Interviewer: How does an antibody grip a surface where exposed aromatic rings and prolines lie among charged side chains? The target is an NADP-dependent oxidoreductase domain-containing protein from Capnocytophaga, possibly a single domain of it.

Its sequence: MKTEKTKIPQHVAMSWCWENGITIYPIPLVPNGGSMKICVNNNGEETIGKDIYYNKTHKIYDKIKELYVTIYNKNNKL

The starting antibody Fv: VH: QITLKESGPTLVKPTQTLTLTCTFSGFSSKKGVVPVSWIRQPPGKALEWLALILSRRSIFNNPSLKSRLTVTKDTSKNQVVLTMTNMDPVDTATYYCARVDPYFFLDYWGQGTLVTVSS VL: DIQMTQSPSSLSTSVGDRVTITCRASQGINDRLAWYQQKPGKAPKLLINEASFLQSGVASRFSGSGSGTDFTFTISSLQPEDVATYFCQQVYDFHWTFGQGTKLEIK

This is the structural model for those sequences.
Amino acid sequence: MKTEKTKIPQHVAMSWCWENGITIYPIPLVPNGGSMKICVNNNGEETIGKDIYYNKTHKIYDKIKELYVTIYNKNNKL
Amino acid sequence: QITLKESGPTLVKPTQTLTLTCTFSGFSSKKGVVPVSWIRQPPGKALEWLALILSRRSIFNNPSLKSRLTVTKDTSKNQVVLTMTNMDPVDTATYYCARVDPYFFLDYWGQGTLVTVSS
Amino acid sequence: DIQMTQSPSSLSTSVGDRVTITCRASQGINDRLAWYQQKPGKAPKLLINEASFLQSGVASRFSGSGSGTDFTFTISSLQPEDVATYFCQQVYDFHWTFGQGTKLEIK
Repeated sequence: MKTEKTKIPQHVAMSWCWENGITIYPIPLVPNGGSMKICVNNNGEETIGKDIYYNKTHKIYDKIKELYVTIYNKNNKL
Repeated sequence: QITLKESGPTLVKPTQTLTLTCTFSGFSSKKGVVPVSWIRQPPGKALEWLALILSRRSIFNNPSLKSRLTVTKDTSKNQVVLTMTNMDPVDTATYYCARVDPYFFLDYWGQGTLVTVSS
Repeated sequence: DIQMTQSPSSLSTSVGDRVTITCRASQGINDRLAWYQQKPGKAPKLLINEASFLQSGVASRFSGSGSGTDFTFTISSLQPEDVATYFCQQVYDFHWTFGQGTKLEIK
């Protein structure tokens, strides 16, 4: 279970990623955004994940936050 | 630090096409990395979201404006371009571009440019 | 689309008073809400994201709360420089919408 977000580490992780050319965002599969996949853009190179997320469950943004923290930790020995 | 600036015509006649450019200034400008949004505000009225560009391939327009909007990103120039067809006096507004932060909120805004649509 | 309704439309109160502004979404939006401050002739400034997270450099007298459909923005002790219009915005779907704004003035 994802813990109640550690506000400071998530902001640090996201800021670090953006400063290093890494952004993570949803890509809607339908025009209204009802279903989506996650894209990781690394210095212009886009990688689209295989998992499909539905807006009603609101899980995609939690996963995006987790990915920012995961990438940060991997690059900062955590 | 990132800075955004809107540029383009300030006067447009009805039926004409508006083209506005958002130019990034600062270090964060890499190909396809900085998500940008366009927003407008008619004088004295509420803000209206127009478009979001995440990458050259991921562009989302306000459905209320349907096919009137085109947004493109020039990966070689740190620029995002908004094109809006068939302008009408009701489209008179200040047009802003803004950076979309990692939480999808608008954390840095340009100063805006007033576009007047009149005969 | 998701309608964002702010209340009140305008408010006039005294320096030092507690100010409360509400925003109601026409459907559940979880915590996908921001509060902006806009002074005359200026671009909006992001104060709060995810309903309750104060942005860096924003005074601690500003706060936000709520989730789902009902959200509250509070200024604990109004200061003269807080005269502005305040907007809420939802980013839940890919048709982002703003509240109509609340104009805040000092008596």

Designer: It has to cover the nonpolar patches without stranding polar groups. At the start, heavy CDR3 lies against target Met14, Trp18 and Tyr61, heavy CDR2 meets Tyr25 and Pro28, and light Glu50 pairs with target Lys65. None of these antibodies has been made or assayed, so every structure and binding effect is a prediction. Numbering is sequential along each chain.

Interviewer: What comes of tryptophan in place of heavy Phe60, with asparagine in place of heavy Asp101?

Designer: The pair is predicted to stabilize the complex, and both carry forward. In CDR2, phenylalanine rests on target Pro28, whereas tryptophan also reaches Pro26, Asn32 and Met36. Heavy 101, in CDR3, only grazes target Trp18 either way. The pose shifts and other contacts change, so neither substitution can take the credit alone.

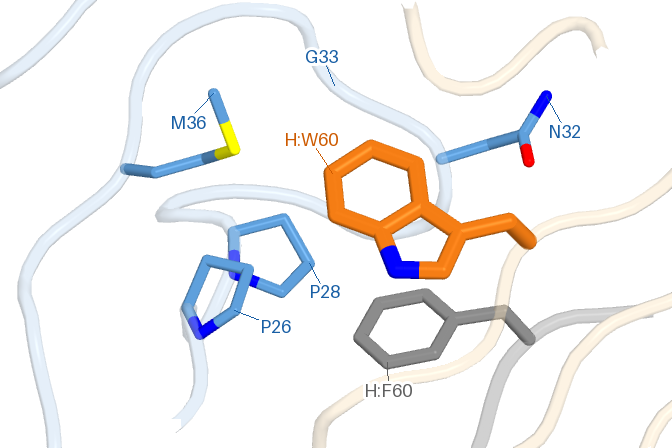
Tryptophan in place of heavy Phe60, with the old side chain gray, the new one orange, and target Pro26, Pro28, Asn32, Gly33 and Met36 blue. Only one of the repeated predictions is pictured each time, with dashes for its possible hydrogen bonds; the text goes by what most predictions agree on, which may be fewer bonds.

Interviewer: And leucine in place of heavy Val36, with phenylalanine in place of heavy Trp60?

Designer: Predicted affinity is about the same, so the best design so far stands. Heavy 36, in CDR1, has no lasting target contact with either side chain. Phenylalanine keeps only target Pro28, yet the variant shows no clear cost.

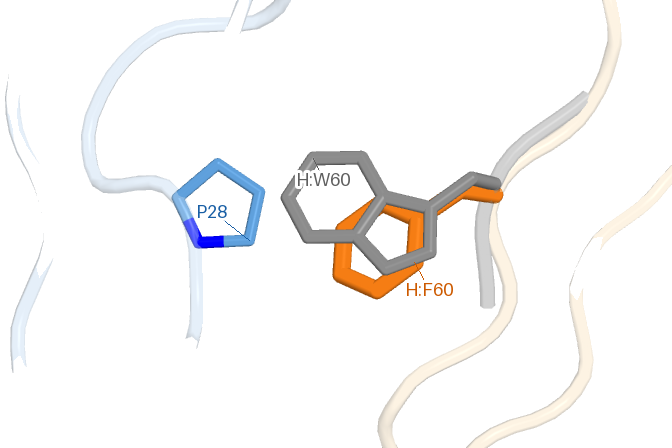
Phenylalanine in place of heavy Trp60 near target Pro28, with the old binder overlaid on the new pose.

Interviewer: What about methionine in place of heavy Ser55?

Designer: It is predicted to destabilize the complex. Both side chains touch target Tyr25 from CDR2, so the extra length adds no partner, and light Tyr92 loses its backbone hydrogen bond to target Tyr61. A small residue may simply fit better here.

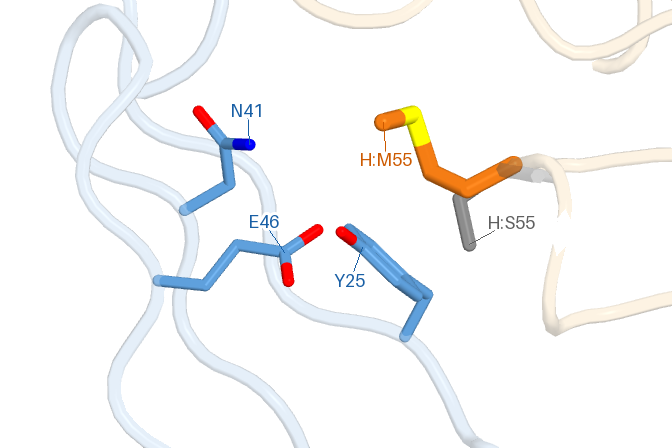
Methionine in place of heavy Ser55, with target Tyr25, Asn41 and Glu46.

Interviewer: Take glutamate in place of light Arg32, with threonine in place of light Val91.

Designer: Predicted affinity is lower. The CDR1 arginine lies against target Tyr61, close to the like charge of Lys65. Glutamate forms a salt bridge with that lysine and a hydrogen bond with target His58, but leaves Tyr61 and approaches the negative Asp62. Light 91 keeps its backbone bond to target Tyr61. The charge reversal may trade one repulsion for another, though its effect is not isolated.

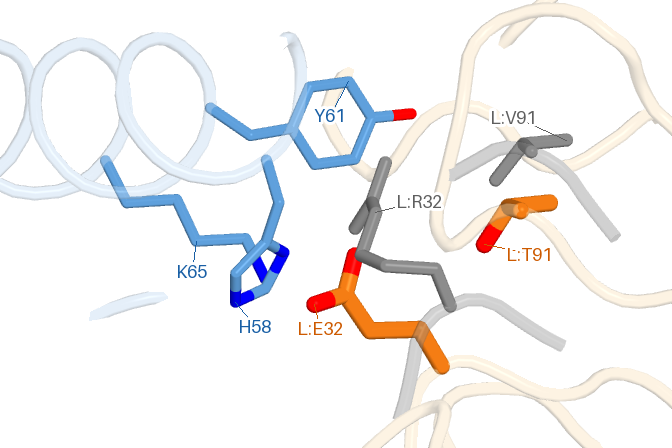
Glutamate in place of light Arg32 and threonine in place of light Val91, with target His58, Tyr61 and Lys65.

Interviewer: How about alanine in place of heavy Val33 and arginine in place of heavy Trp60?

Designer: Together they are predicted to destabilize the complex. Alanine gives up valine's CDR1 contacts with target Tyr25 and Asn41. Arginine pairs with target Glu46 instead of covering the proline patch, and the pose shifts. Heavy Arg57 loses its own bridge to Glu46, so the variant seems to sacrifice packing merely to swap bridging partners.

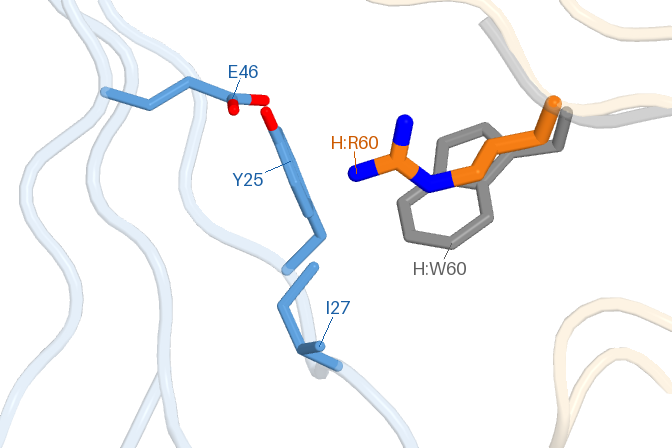
Arginine in place of heavy Trp60, with target Tyr25, Ile27 and Glu46 and the old binder overlaid on the new pose.

Interviewer: Valine in place of light Phe94?

Designer: Predicted affinity is lower. The CDR3 ring nestles against target Pro26, Met36 and Tyr61, while its backbone bonds to Asn55. Valine only brushes Asn55 and Tyr61. It is hydrophobic too, but probably too short to fill this space.

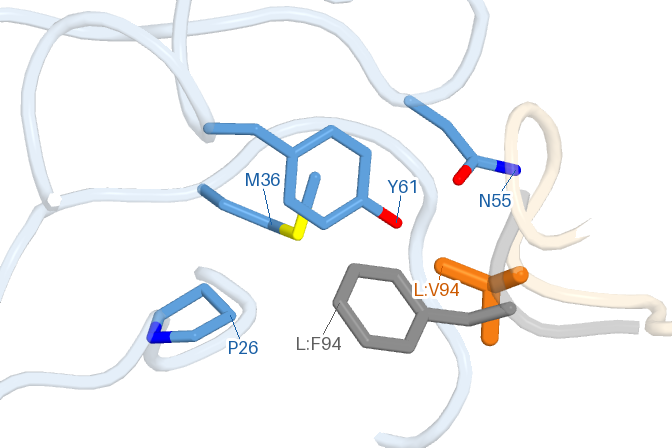
Valine in place of light Phe94, with target Pro26, Met36, Asn55 and Tyr61.

Interviewer: What of alanine in place of heavy Ser58, plus phenylalanine in place of heavy Trp60?

Designer: The complex is predicted to be about as stable. Alanine loses serine's hydrogen bond to the target Pro26 backbone, but keeps Ile27 and adds Tyr25. Phenylalanine covers target Pro26, Pro28 and Met36. New packing may offset the lost bond. Neither substitution is kept.

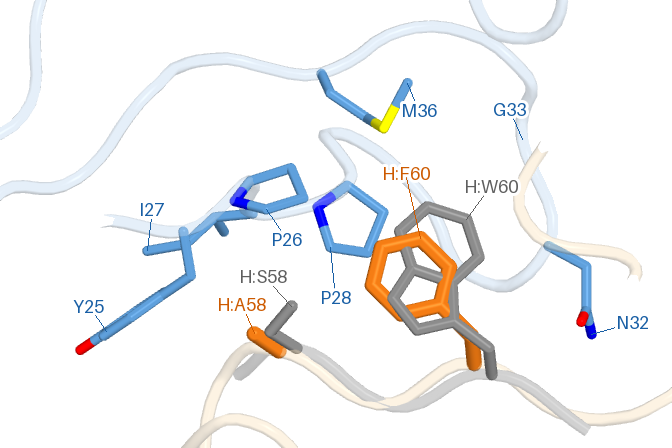
Phenylalanine in place of heavy Trp60 and alanine in place of heavy Ser58, near target Tyr25 through Pro28 and Met36.

Interviewer: And phenylalanine in place of heavy Trp60 by itself?

Designer: Predicted affinity is essentially unchanged. The smaller ring lets go of target Asn32 but holds Pro26, Pro28 and Met36, suggesting that either aromatic covers this patch adequately. Tryptophan stays.

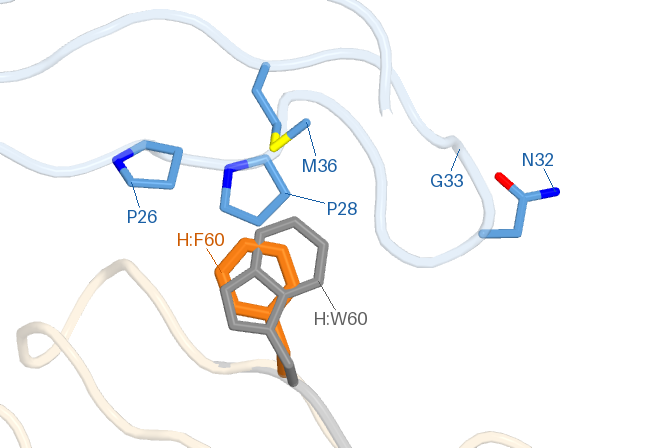
Phenylalanine in place of heavy Trp60, with target Pro26, Pro28, Asn32 and Met36.

Interviewer: What does tryptophan in place of light Glu50 do?

Designer: It is predicted to destabilize the complex. The CDR2 glutamate forms a salt bridge with target Lys65, which tryptophan hardly reaches. Losing that pairing is the likely cost, even though light Arg32 gains a bridge to target Asp62.

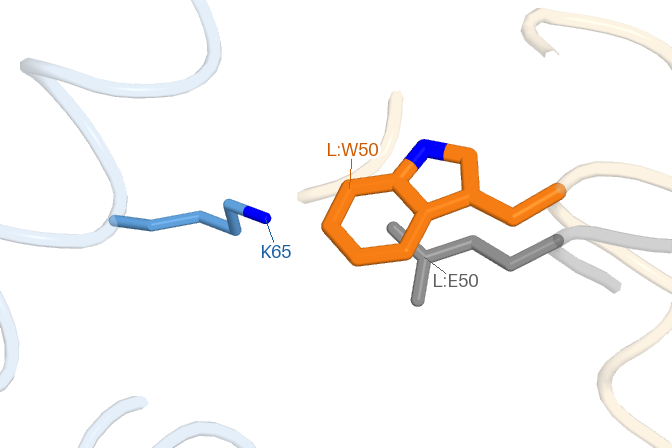
Tryptophan in place of light Glu50, beside target Lys65.

Interviewer: Consider glycine in place of heavy Arg57, with methionine in place of heavy Trp60.

Designer: Predicted affinity is far lower. Arginine leans on target Ile27 and pairs with Glu46, and glycine does neither. Methionine retains only target Pro28. The pose shifts, with heavy Val33 and Leu54 also losing contacts. Weakening both CDR2 positions may unseat the loop, but their shares cannot be separated.

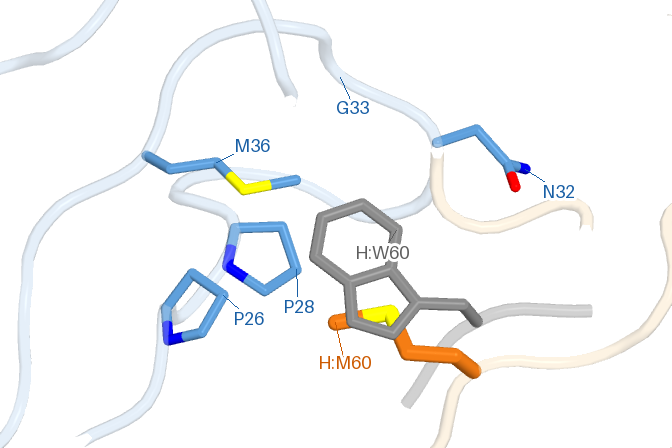
Methionine in place of heavy Trp60, with target Pro26, Pro28, Asn32 and Met36.

Interviewer: Serine in place of light Tyr92?

Designer: Predicted affinity is higher, and this becomes the best design so far. The CDR3 tyrosine touches target Lys56 and bonds to its backbone. Serine drops both interactions and keeps the backbone hydrogen bond to target Tyr61. The contacts do not explain the gain.

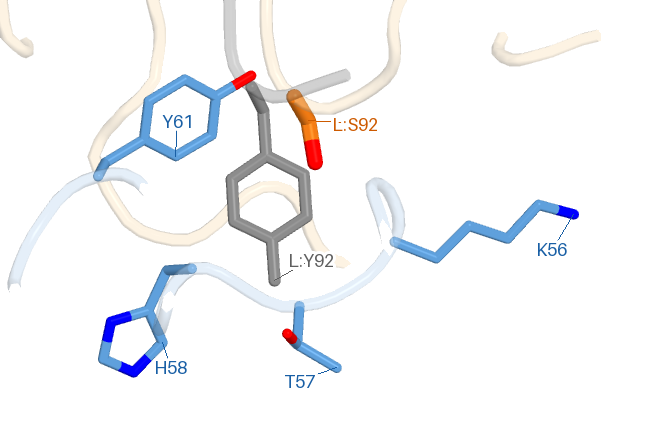
Serine in place of light Tyr92, with target Lys56, Thr57, His58 and Tyr61.

Interviewer: What about tyrosine in place of heavy Ser29?

Designer: Predicted affinity holds level, and serine stays. This CDR1 serine has no consistent target contact, and tyrosine merely skims target Trp18 and Glu19, probably too lightly to matter.

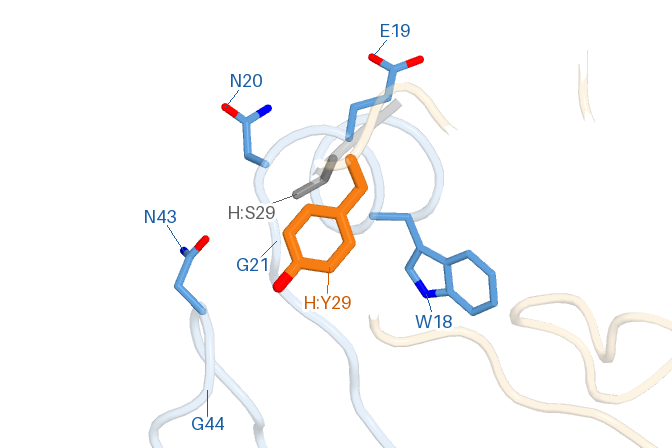
Tyrosine in place of heavy Ser29, with target Trp18 through Gly21.

Interviewer: And methionine in place of heavy Ser55, together with tryptophan in place of light Phe94?

Designer: This variant is predicted to destabilize the complex greatly. Heavy 55 moves from target Tyr25 to Asn41. Light 94 keeps target Met36 but trades Pro26 for Asn32 and Gly33, while heavy Trp60 loses Asn32. The tryptophans may compete for space, although methionine alone is also unfavorable in an earlier background.

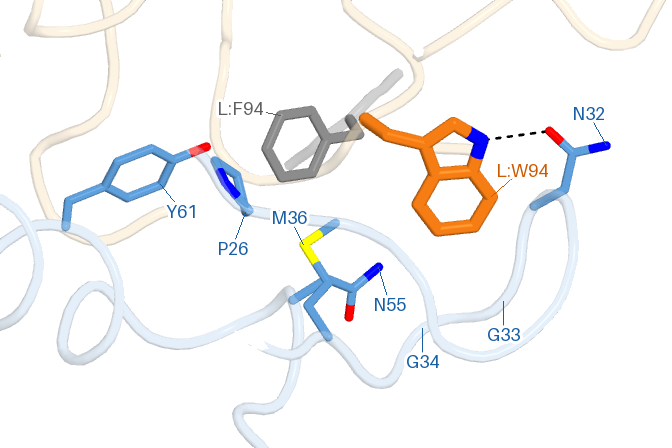
Tryptophan in place of light Phe94, with target Pro26, Asn32, Gly33 and Met36.

Interviewer: How about isoleucine in place of heavy Val100?

Designer: It is predicted to stabilize the complex and joins the best design so far. Either CDR3 residue makes only glancing contact with target Trp18, and light Asn30 loses a hydrogen bond to target His58. These contacts offer no explanation, and better packing within the antibody is only a guess.

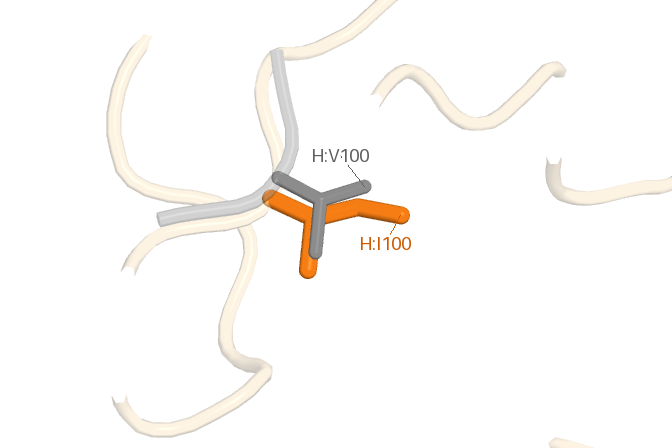
Isoleucine in place of heavy Val100, with no target residue near enough to draw.

Interviewer: Take tyrosine in place of heavy Ser55, with asparagine in place of light Phe94.

Designer: Predicted affinity is much lower. Tyrosine leaves target Tyr25 for Asn41, Gly44 and Glu46. Asparagine bonds to the target Gly33 backbone but abandons Pro26 and Met36, and heavy Trp60 loses its hold on Asn32 and Gly33. Added bulk and lost nonpolar cover may both contribute.

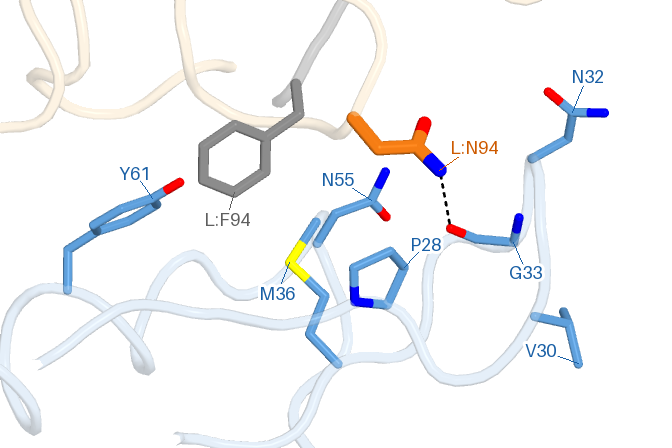
Asparagine in place of light Phe94, with target Pro28, Asn32, Gly33 and Met36.

Interviewer: Histidine in place of light Asn30?

Designer: There is no clear change in predicted affinity, so asparagine remains. Both sit against target His58 from CDR1. Histidine adds a hydrogen bond to it as light Ser92 loses its own, plausibly an even exchange.

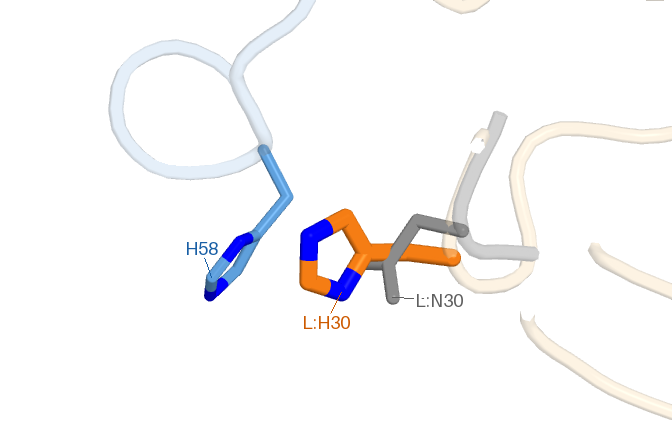
Histidine in place of light Asn30, beside target His58.

Interviewer: And histidine in place of heavy Gly32, with tyrosine in place of light Arg32?

Designer: They are predicted to destabilize the complex. Unlike glycine, histidine bonds to the backbone of target Trp18 and Gly21. Tyrosine keeps arginine's contact with target Tyr61 and adds His58, but light Ser92 loses its hydrogen bonds to both. Those losses may outweigh the gains, though neither substitution is isolated.

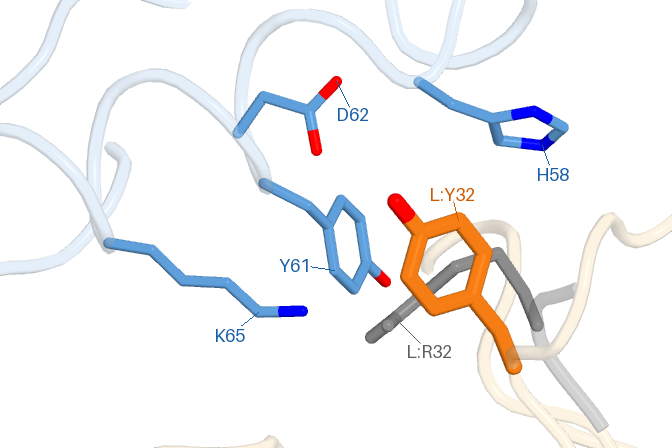
Tyrosine in place of light Arg32, with target His58, Tyr61, Asp62 and Lys65.

Interviewer: Which design is best overall?

Designer: The one with heavy Trp60, Ile100 and Asn101 and light Ser92, whose predicted affinity is far higher than the starting antibody's.

Its sequence: VH: QITLKESGPTLVKPTQTLTLTCTFSGFSSKKGVVPVSWIRQPPGKALEWLALILSRRSIWNNPSLKSRLTVTKDTSKNQVVLTMTNMDPVDTATYYCARINPYFFLDYWGQGTLVTVSS VL: DIQMTQSPSSLSTSVGDRVTITCRASQGINDRLAWYQQKPGKAPKLLINEASFLQSGVASRFSGSGSGTDFTFTISSLQPEDVATYFCQQVSDFHWTFGQGTKLEIK

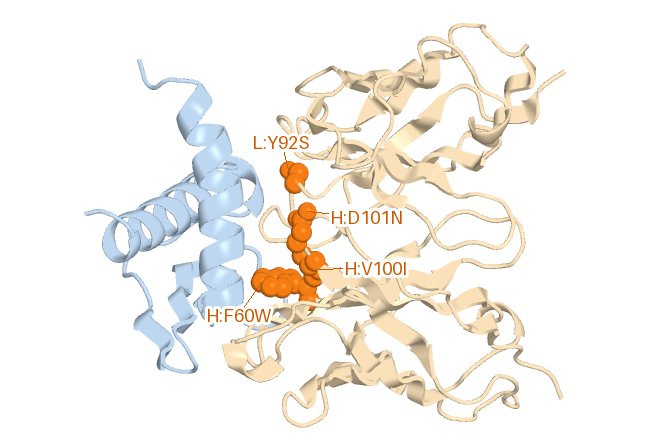
The final complex, target pale blue and binder pale orange, with side chains that differ from the start as orange spheres.

Interviewer: So what does this target want from a binder?

Designer: The predictions favor aromatic cover over target Pro26, Pro28 and Met36, from tryptophan or phenylalanine at heavy 60 and phenylalanine at light 94. Heavy Pro102, Tyr103 and Phe104 cover the target's helices, though no variant probes them. Charge pairs are favored too: light Glu50 with target Lys65 and, less certainly, heavy Arg57 with target Glu46. So are serine at heavy 55 and light 92, and isoleucine at heavy 100.

The predictions argue against bulk at heavy 55, shrinking light 94, and trading light Glu50 for a large neutral ring. Replacing light Arg32 or making heavy 60 nonaromatic also looks unfavorable, though only paired substitutions speak to either.